The target is a bacterial protein containing a CULT domain, and the chain shown may be just one domain of it.

Target sequence: MVYRIEVAGAHRHTFANPHGLVFQIGCFSEATGCRGTGPASDDFTWFSGYEWQVGVCARCGIHLGWRFISHRTSFFGLIVDRLRDTSLHPSQQP

The site considered here draws on the target's strands (Asn17, Leu21, Phe23, Arg35, Val54, Val56 and Trp66), its loops (His19, Thr37 to Pro39, and Arg59 to His63) and a helix bearing Arg82. The binder is a nanobody, which at the outset has no reliably predicted position on the target.

Starting sequence: QVQLQESGGGLVQPGGSLRLSCAASGTIYGLYYMGWYRQAPGKERELVASILVGGYKEYAESVEGRFTISRDNVKNTLYLQMNSLKPEDTAMYYCRDLFTGSWGQGTQVTVSS

Folding the sequences together gives this model.
Amino acid sequence: MVYRIEVAGAHRHTFANPHGLVFQIGCFSEATGCRGTGPASDDFTWFSGYEWQVGVCARCGIHLGWRFISHRTSFFGLIVDRLRDTSLHPSQQP
Amino acid sequence: QVQLQESGGGLVQPGGSLRLSCAASGTIYGLYYMGWYRQAPGKERELVASILVGGYKEYAESVEGRFTISRDNVKNTLYLQMNSLKPEDTAMYYCRDLFTGSWGQGTQVTVSS
């Protein structure tokens, strides 16, 4: 279960990473089934004051987005297209 | 579109070792987030090991200390070194690009005395 929030004035954002891949993300204060993995980093962070770590499906391991962490709070920025598949293995078909 | 091809499976005795390989092609961003999964007969496919582009690795509890995930970014190849193999490690092993969700075709590992 996810709990929608607004961060930097909006729930949904469109960002590009340093490799030119574009993501549409939604911001959530809690995301059951998503966990942060690996070290936190502020490199190329999309949200000033936050470090990020990769966010993955806790059950299947697929990349869902990022966990953003500040001194006082954290939230998940999740790729909206992938939320529909969090309970299943993503596939190239089938 | 990433294409993944596993190899290196086979029949091995308990206590033995195998090294699985997964050759990746069709990626312009390299091996960003990769994993090995396995599926034993009658069971769901489970994540065995994963590796992030920065080298951070995670393992299922059942294989920690025995299996090692690694990669060669020049060859675009993912590896799984499996040591101290047990009969319960018998499964079809799959490489997966965890950034795109793409699966390989699988390679069989059978551990039998």
């Amino acid at each position: 279960m996810v709990y929608r929030i607004e961060v930097a004035g909006a729930h949904r954002h469109t960002f590009a990473n340093p490799h030119g891949l574009v993501f549409q993300i939604g911001c959530f204060s809690e995301a059951t089934g998503c966990r942060g993995t690996g070290p936190a980093s502020d490199d190329f962070t999309w949200f000033s004051g936050y470090e990020w770590q990769v966010g993955v499906c806790a059950r299947c391991g697929i990349h869902l987005g990022w966990r953003f962490i500040s001194h006082r709070t954290s939230f998940f920025g999740l790729i909206v297209d992938r939320l529909r598949d969090t309970s299943l293995h993503p596939s190239q078909q089938p | 579109q990433v294409q993944l091809q596993e190899s290196g499976g086979g029949l091995v005795q308990p206590g033995g070792s195998l090294r699985l390989s997964c050759a990746a092609s069709g990626t312009i961003y390299g091996l960003y987030y990769m994993g090995w999964y396995r599926q034993a007969p009658g069971k769901e496919r489970e994540l065995v090991a994963s590796i992030l582009v920065g080298g951070y690795k995670e393992y299922a509890e059942s294989v920690e200390g025995r299996f090692t995930i690694s990669r060669d970014n020049v060859k675009n190849t993912l590896y799984l070194q499996m040591n101290s193999l047990k009969p319960e490690d018998t499964a079809m092993y799959y490489c997966r690009d965890l950034f795109t969700g793409s699966w390989g075709q699988g390679t069989q590992v059978t551990v039998s005395s």

Residues are numbered sequentially along each chain, not by an antibody scheme. All structures and binding outcomes described here are computed predictions, and none comes from an experiment. Each trial edits the current lead, the best design so far, and is judged against it.

## Trial 1: Position 99

Glutamine in place of Phe99, in the binder's CDR3, is computed to be about neutral. The glutamine lies against the target's His63 and hydrogen bonds to it, while its backbone bonds to the target's Arg82. These plausible contacts bring no clear gain, and the starting design remains the current lead.

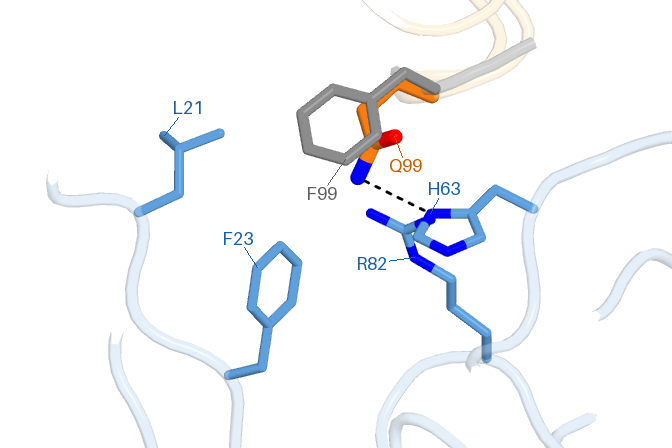
Glutamine (orange) in place of Phe99 (gray), with the target's Leu21, Phe23, His63 and Arg82 in blue. Throughout, dashed lines are the polar contacts of just the one model drawn; the text goes by what most predictions agree on, which may be fewer bonds.

## Trial 2: Positions 52 and 96

Glutamine in place of Leu52 in CDR2, with lysine in place of Arg96 in CDR3, is computed to be unfavorable. One edit adds polarity and the other preserves a positive charge. Neither design has a dependable placement, so contacts cannot explain the result.

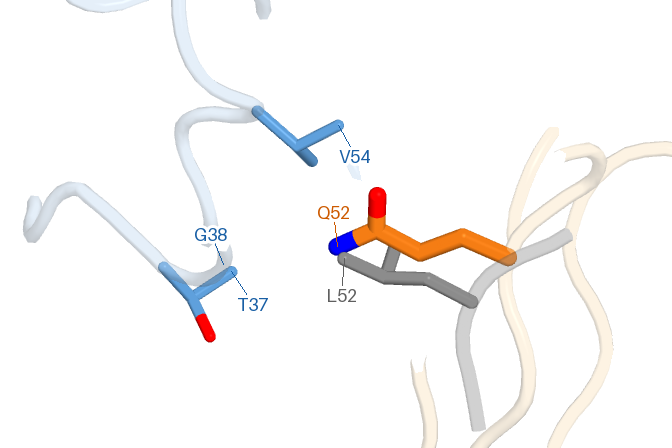
Glutamine in place of Leu52, with the target's Thr37, Gly38 and Val54.

## Trial 3: Position 96

Serine in place of Arg96 is computed to make little difference. The small, uncharged side chain forms no lasting contact with the target, and the edit is not kept.

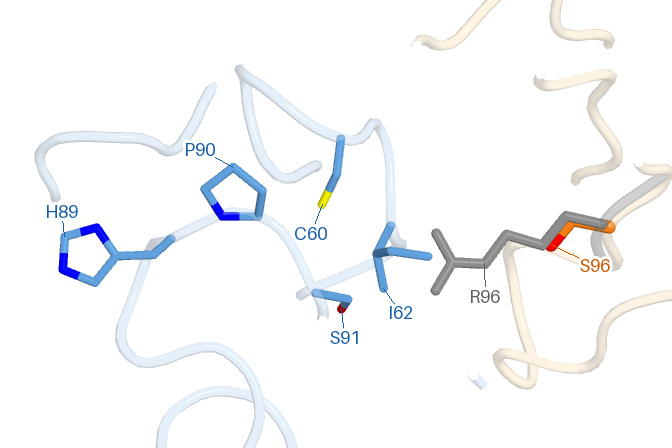
Serine in place of Arg96, with the target's Cys60, Ile62, His89, Pro90 and Ser91.

## Trial 4: Positions 33 and 52

This trial puts serine in place of Tyr33 in CDR1 and isoleucine in place of Leu52, a pairing computed to be unfavorable. The binder loses an aromatic ring and gains a beta-branched side chain, and its position on the target stays unresolved.

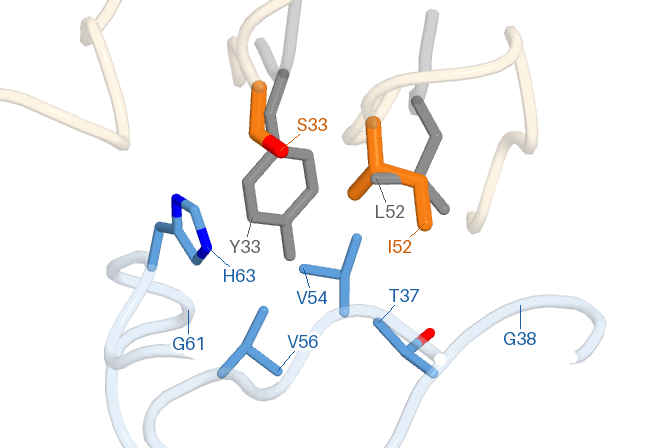
Serine and isoleucine in place of Tyr33 and Leu52, with the target's Thr37, Gly38, Val54, Val56, Gly61 and His63.

## Trial 5: Position 58

In CDR2, glycine in place of Glu58 is computed to be unfavorable. Losing the carboxylate or loosening the backbone could be responsible, but there are no trustworthy contacts to decide between them.

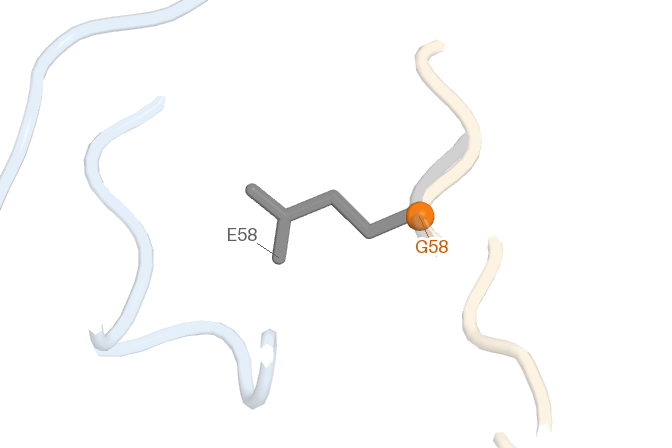
Glycine in place of Glu58, with the old binder overlaid on the new pose and no target residue near enough to draw.

## Trial 6: Positions 98 and 101

Tyrosine in place of Leu98 and phenylalanine in place of Gly101 are together computed to be unfavorable. Adding two aromatic rings to CDR3 does not settle the binder on the target, and their separate effects are unknown.

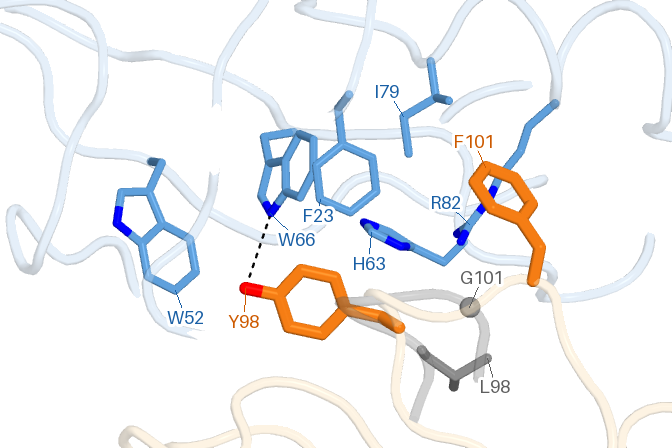
Tyrosine and phenylalanine in place of Leu98 and Gly101, the old binder overlaid on the new pose, with the target's Phe23, Trp52, His63, Trp66, Ile79 and Arg82.

## Trial 7: Positions 32 and 56

With arginine in place of both Tyr32 in CDR1 and Tyr56 in CDR2, the change is computed to be unfavorable. Two aromatic rings give way to flexible, positively charged chains, and the modelled complex remains too uncertain to interpret.

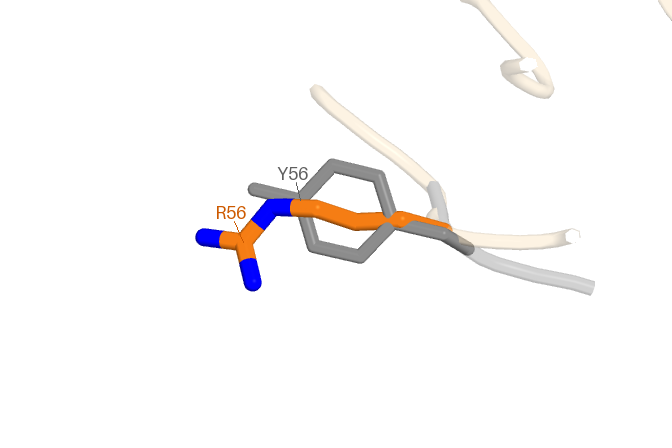
Arginine in place of Tyr56, with the old binder overlaid on the new pose and no target residue within drawing range.

## Trial 8: Positions 99 and 100

Leucine in place of Phe99, alongside tyrosine in place of Thr100, is computed to be unfavorable. In effect the pair moves an aromatic ring one step along CDR3, and no well-defined interface emerges.

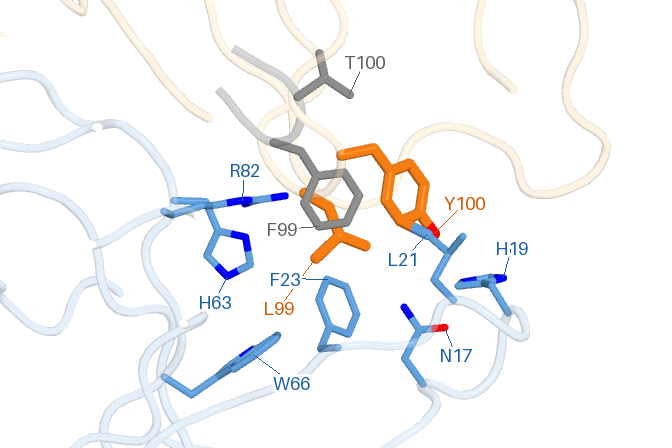
Leucine and tyrosine in place of Phe99 and Thr100, with the target's Asn17, His19, Leu21, Phe23, His63, Trp66 and Arg82.

## Trial 9: Positions 56 and 96

The combination of leucine in place of Tyr56 and glutamine in place of Arg96 is computed to be unfavorable. It removes a ring and a positive charge but yields no reliable contacts to explain the result. The starting design is still the current lead.

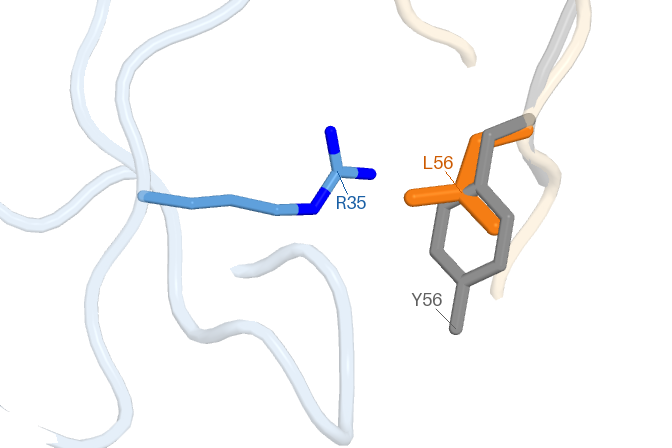
Leucine in place of Tyr56, the old binder overlaid on the new pose, with the target's Arg35.

## Trial 10: Positions 56 and 101

Phenylalanine in place of Tyr56, with leucine in place of Gly101, is computed to be strongly favorable. The binder now takes up a defined position. Its Phe56 rests on the target's Gly38 and Pro39, a stretch of exposed backbone and proline ring well suited to a flat aromatic face. Its Leu101 meets the target's Ile62 and Arg82, supplying nonpolar surface that glycine lacks.

The edits plausibly anchor CDR2 and CDR3 on separate patches, though neither can be credited alone. Both are carried forward in the current lead.

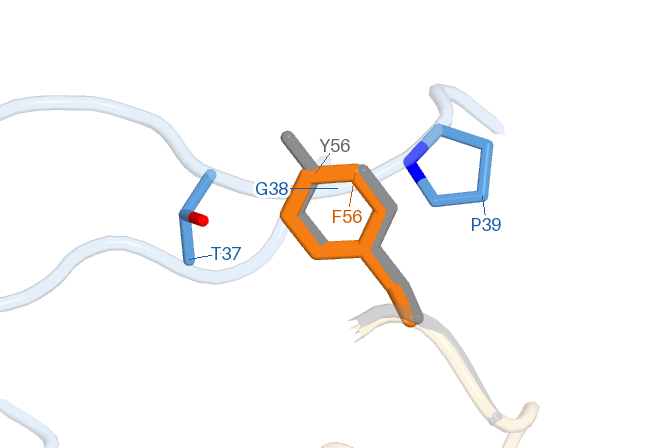
Phenylalanine in place of Tyr56, with the target's Thr37, Gly38 and Pro39.

## Trial 11: Positions 52 and 56

Isoleucine in place of both Leu52 and Phe56 is computed to be strongly unfavorable. In the current lead, Leu52 sits against the target's Thr37 and Val54, and Phe56 covers the target's Gly38 and Pro39. The variant loses its defined placement. Since both positions remain hydrophobic, shape probably matters at one or both.

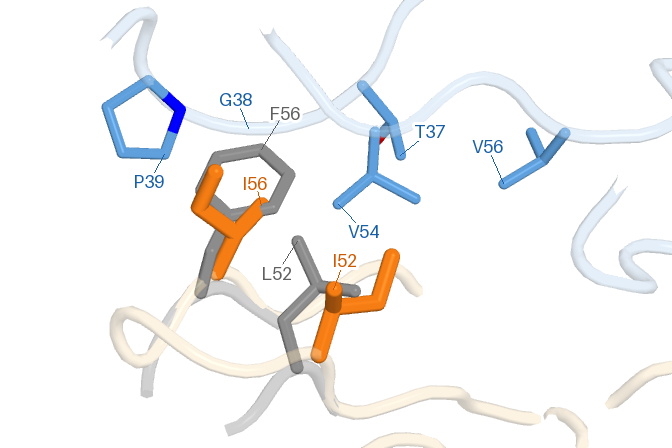
Isoleucine in place of Leu52 and Phe56, overlaid on the earlier design's pose, with the target's Thr37, Gly38, Pro39, Val54 and Val56.

## Trial 12: Positions 33 and 53

Leucine in place of Tyr33 in CDR1 and lysine in place of Val53 in CDR2 are jointly computed to be favorable. The tyrosine touches the target's Val56, Gly61, Ile62 and His63 and hydrogen bonds to the backbone of that glycine, whereas the leucine retains only the contact with His63. Binder position 53 has no persistent partner before or after.

The contacts therefore do not explain the gain. Both edits join the current lead.

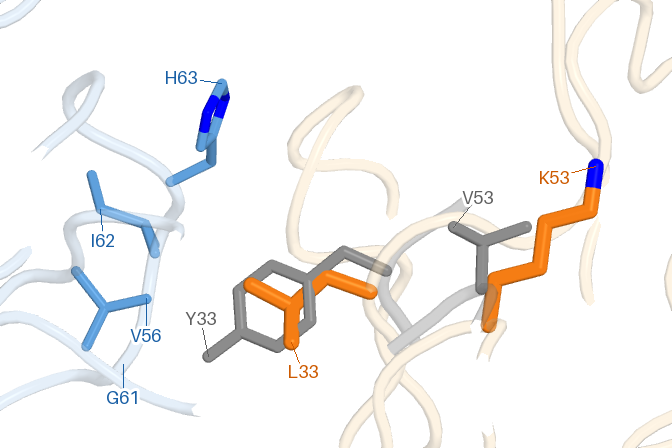
Leucine and lysine in place of Tyr33 and Val53, with the target's Val56, Gly61, Ile62 and His63.

## Trial 13: Positions 98 and 101

Putting glutamine in place of Leu98 and phenylalanine in place of Leu101 is computed to be strongly unfavorable. The binder's Leu98 lies along the target's Gly61 and Ile62 and shares a main-chain hydrogen bond with the target's His63, while Leu101 meets the target's Ile62 and Arg82. After the edits, the binder cannot be placed reliably. Added polarity, added bulk or both may disturb the fit around the target's Ile62.

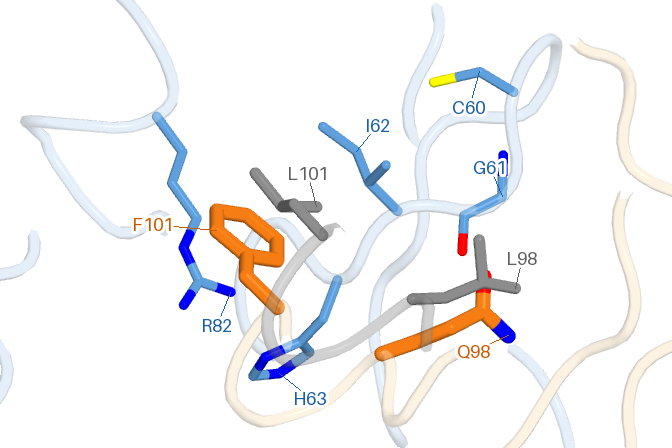
Glutamine and phenylalanine in place of Leu98 and Leu101, with the target's Cys60, Gly61, Ile62, His63 and Arg82.

## Trial 14: Position 29

In CDR1, phenylalanine in place of Tyr29 is computed to be essentially neutral. Without its hydroxyl, the ring keeps its contact with the target's Leu21 but loses the one with His19. That suggests the hydroxyl contributes little, and the current lead keeps its tyrosine.

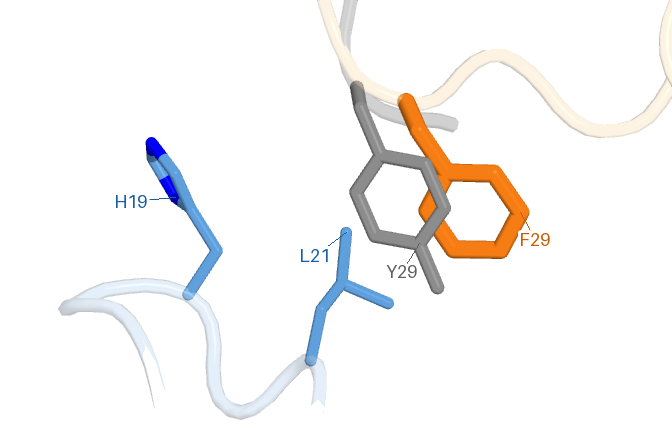
Phenylalanine in place of Tyr29, with the target's His19 and Leu21.

## Trial 15: Positions 56 and 58

Threonine in place of Phe56, with serine in place of Glu58, is computed to be strongly unfavorable. The glutamate forms a salt bridge with the target's Arg35 and a hydrogen bond with its Thr37, while the phenylalanine covers the neighboring Gly38 and Pro39. The variant has no settled position. Its short, neutral side chains probably cannot replace these interactions, although the loss cannot be divided between them.

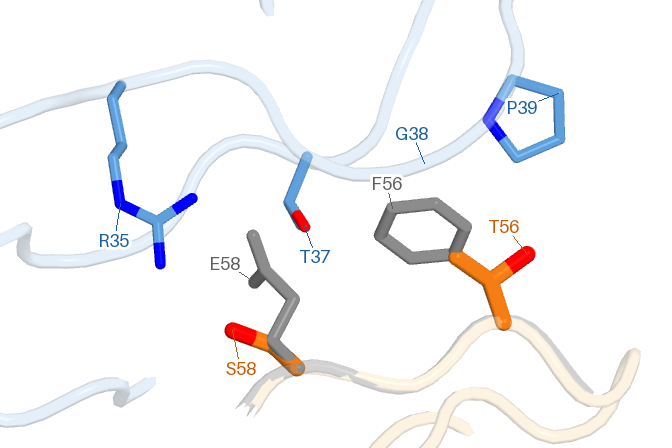
Threonine and serine in place of Phe56 and Glu58, overlaid on the earlier design's pose, with the target's Arg35, Thr37, Gly38 and Pro39.

## Trial 16: Positions 98 and 99

CDR3 receives histidine in place of Leu98 and proline in place of Phe99, a change computed to be strongly unfavorable. Beforehand, Leu98 runs along the target's Gly61 to His63, and Phe99 nestles among the target's Leu21, Phe23 and His63, its backbone bonded to the target's Arg82. Afterward, no dependable interface remains. Proline removes the aromatic ring and constrains the backbone, histidine adds polarity, and either could upset the loop's fit.

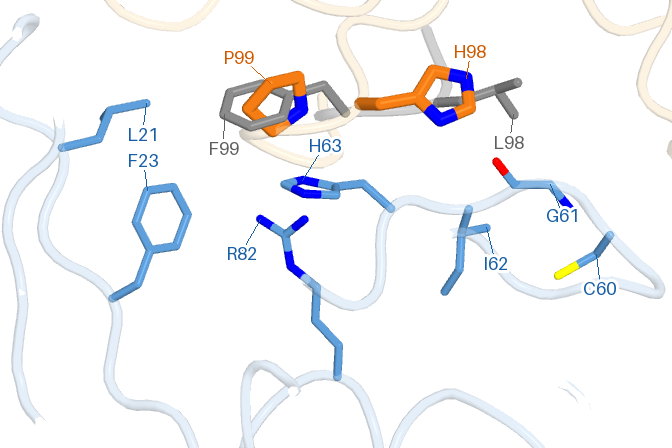
Histidine and proline in place of Leu98 and Phe99, with the target's Leu21, Phe23, Cys60, Gly61, Ile62, His63 and Arg82.

## Trial 17: Positions 52 and 96

Glutamine in place of Leu52, with alanine in place of Arg96, is computed to be favorable. Where the leucine simply rests against the target's Thr37 and Val54, the glutamine keeps the valine contact and hydrogen bonds to the threonine's backbone. The arginine only grazes the target's Ile62, and the alanine has no regular partner. Elsewhere, the binder's Phe99 gains contact with the target's Trp66, while its Tyr29 and Leu98 part from the target's His19 and Gly61, respectively.

The new hydrogen bond may help, but the same glutamine belongs to the unfavorable pair of trial 2, so the partner edit or the surrounding interface probably matters. Both edits enter the current lead.

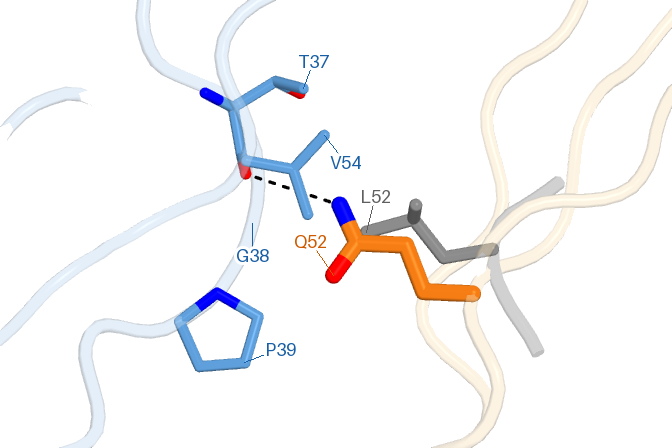
Glutamine in place of Leu52, with the target's Thr37, Gly38, Pro39 and Val54.

## Trial 18: Position 98

On its own, phenylalanine in place of Leu98 is computed to be strongly unfavorable. In the current lead, the leucine's backbone hydrogen bonds to the target's Arg82. The phenylalanine instead lies against the target's Gly61 and Ile62 and pairs with the backbone of His63. Leucine makes those same contacts in an earlier lead, so they do not explain the large penalty. The bulkier ring may simply be harder to accommodate.

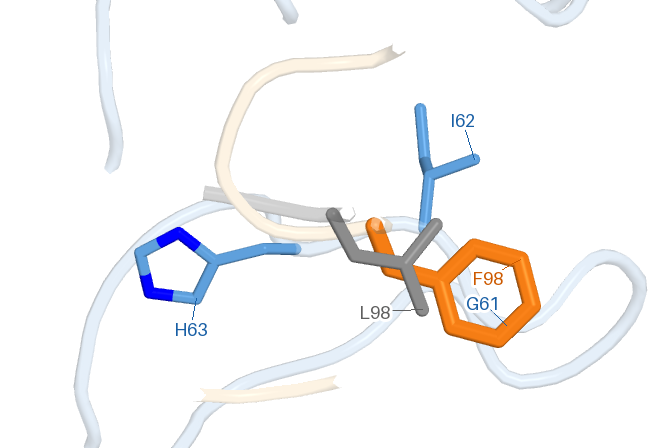
Phenylalanine in place of Leu98, with the target's Gly61, Ile62 and His63.

## Trial 19: Position 32

Aspartate in place of Tyr32 in CDR1 is computed to be favorable. The tyrosine leans on the target's His19 and hydrogen bonds to it, whereas the aspartate only brushes it. Meanwhile, Trp103 in the binder's framework gains contact with the target's Ile62. The local contacts do not account for the gain, but the smaller side chain may let the binder seat itself a little differently. The edit is kept.

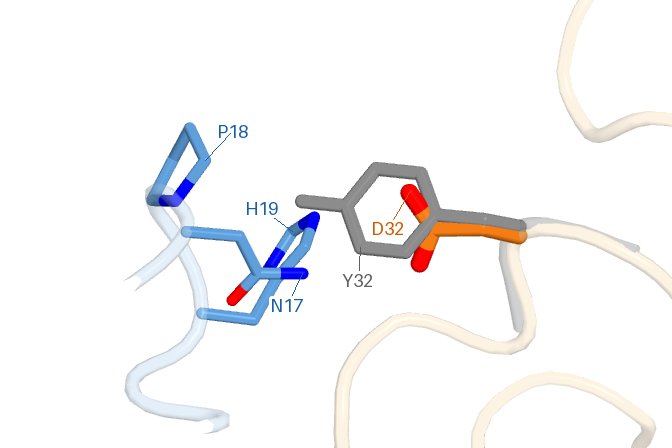
Aspartate in place of Tyr32, with the target's Asn17, Pro18 and His19.

## What the target wants from a binder

The design from trial 19 is the best overall. It differs from the start by Asp32, Leu33, Gln52, Lys53, Phe56, Ala96 and Leu101, is computed to be far more favorable, and has a confidently predicted interface.

Final sequence: QVQLQESGGGLVQPGGSLRLSCAASGTIYGLDLMGWYRQAPGKERELVASIQKGGFKEYAESVEGRFTISRDNVKNTLYLQMNSLKPEDTAMYYCADLFTLSWGQGTQVTVSS

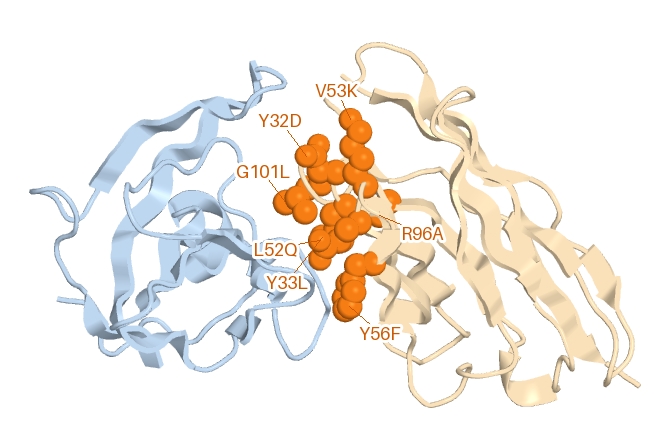
The whole final complex, with the target pale blue, the binder pale orange and side chains that differ from the start as orange spheres.

The predictions favor a largely nonpolar CDR3 with its backbone available for hydrogen bonding. An aromatic ring at binder position 99 meets the target's Leu21, His63 and Trp66, although glutamine there is neutral in the starting design. Leucine suits binder positions 98 and 101. The target's Arg82 bonds to the backbone of the binder's Leu98 and Phe99, its Ile62 is covered by the binder's Leu101 and Trp103, and its Leu21 also touches the binder's Tyr29 and Thr100.

In CDR2, the predictions favor phenylalanine at 56 over the target's Gly38 and Pro39, glutamate at 58 opposite its Arg35 and Thr37, and, together with alanine at binder position 96, glutamine at 52 reaching the backbone of that threonine. In CDR1, they prefer aspartate to tyrosine at 32. The binder's framework adds polar contacts that no trial tests, from Tyr37 to the backbone of the target's Cys60 and from Glu44 to the target's Arg59.

The clearest edits to avoid are phenylalanine at binder position 98 and glycine at 58, each computed to be unfavorable alone. Evidence from pairs also argues against isoleucine at 52, nonaromatic residues at 56, polar residues at 98, proline at 99 and phenylalanine at 101. Overall, the predictions appear to reward side chains of the appropriate shape and chemistry more than added bulk or extra contacts.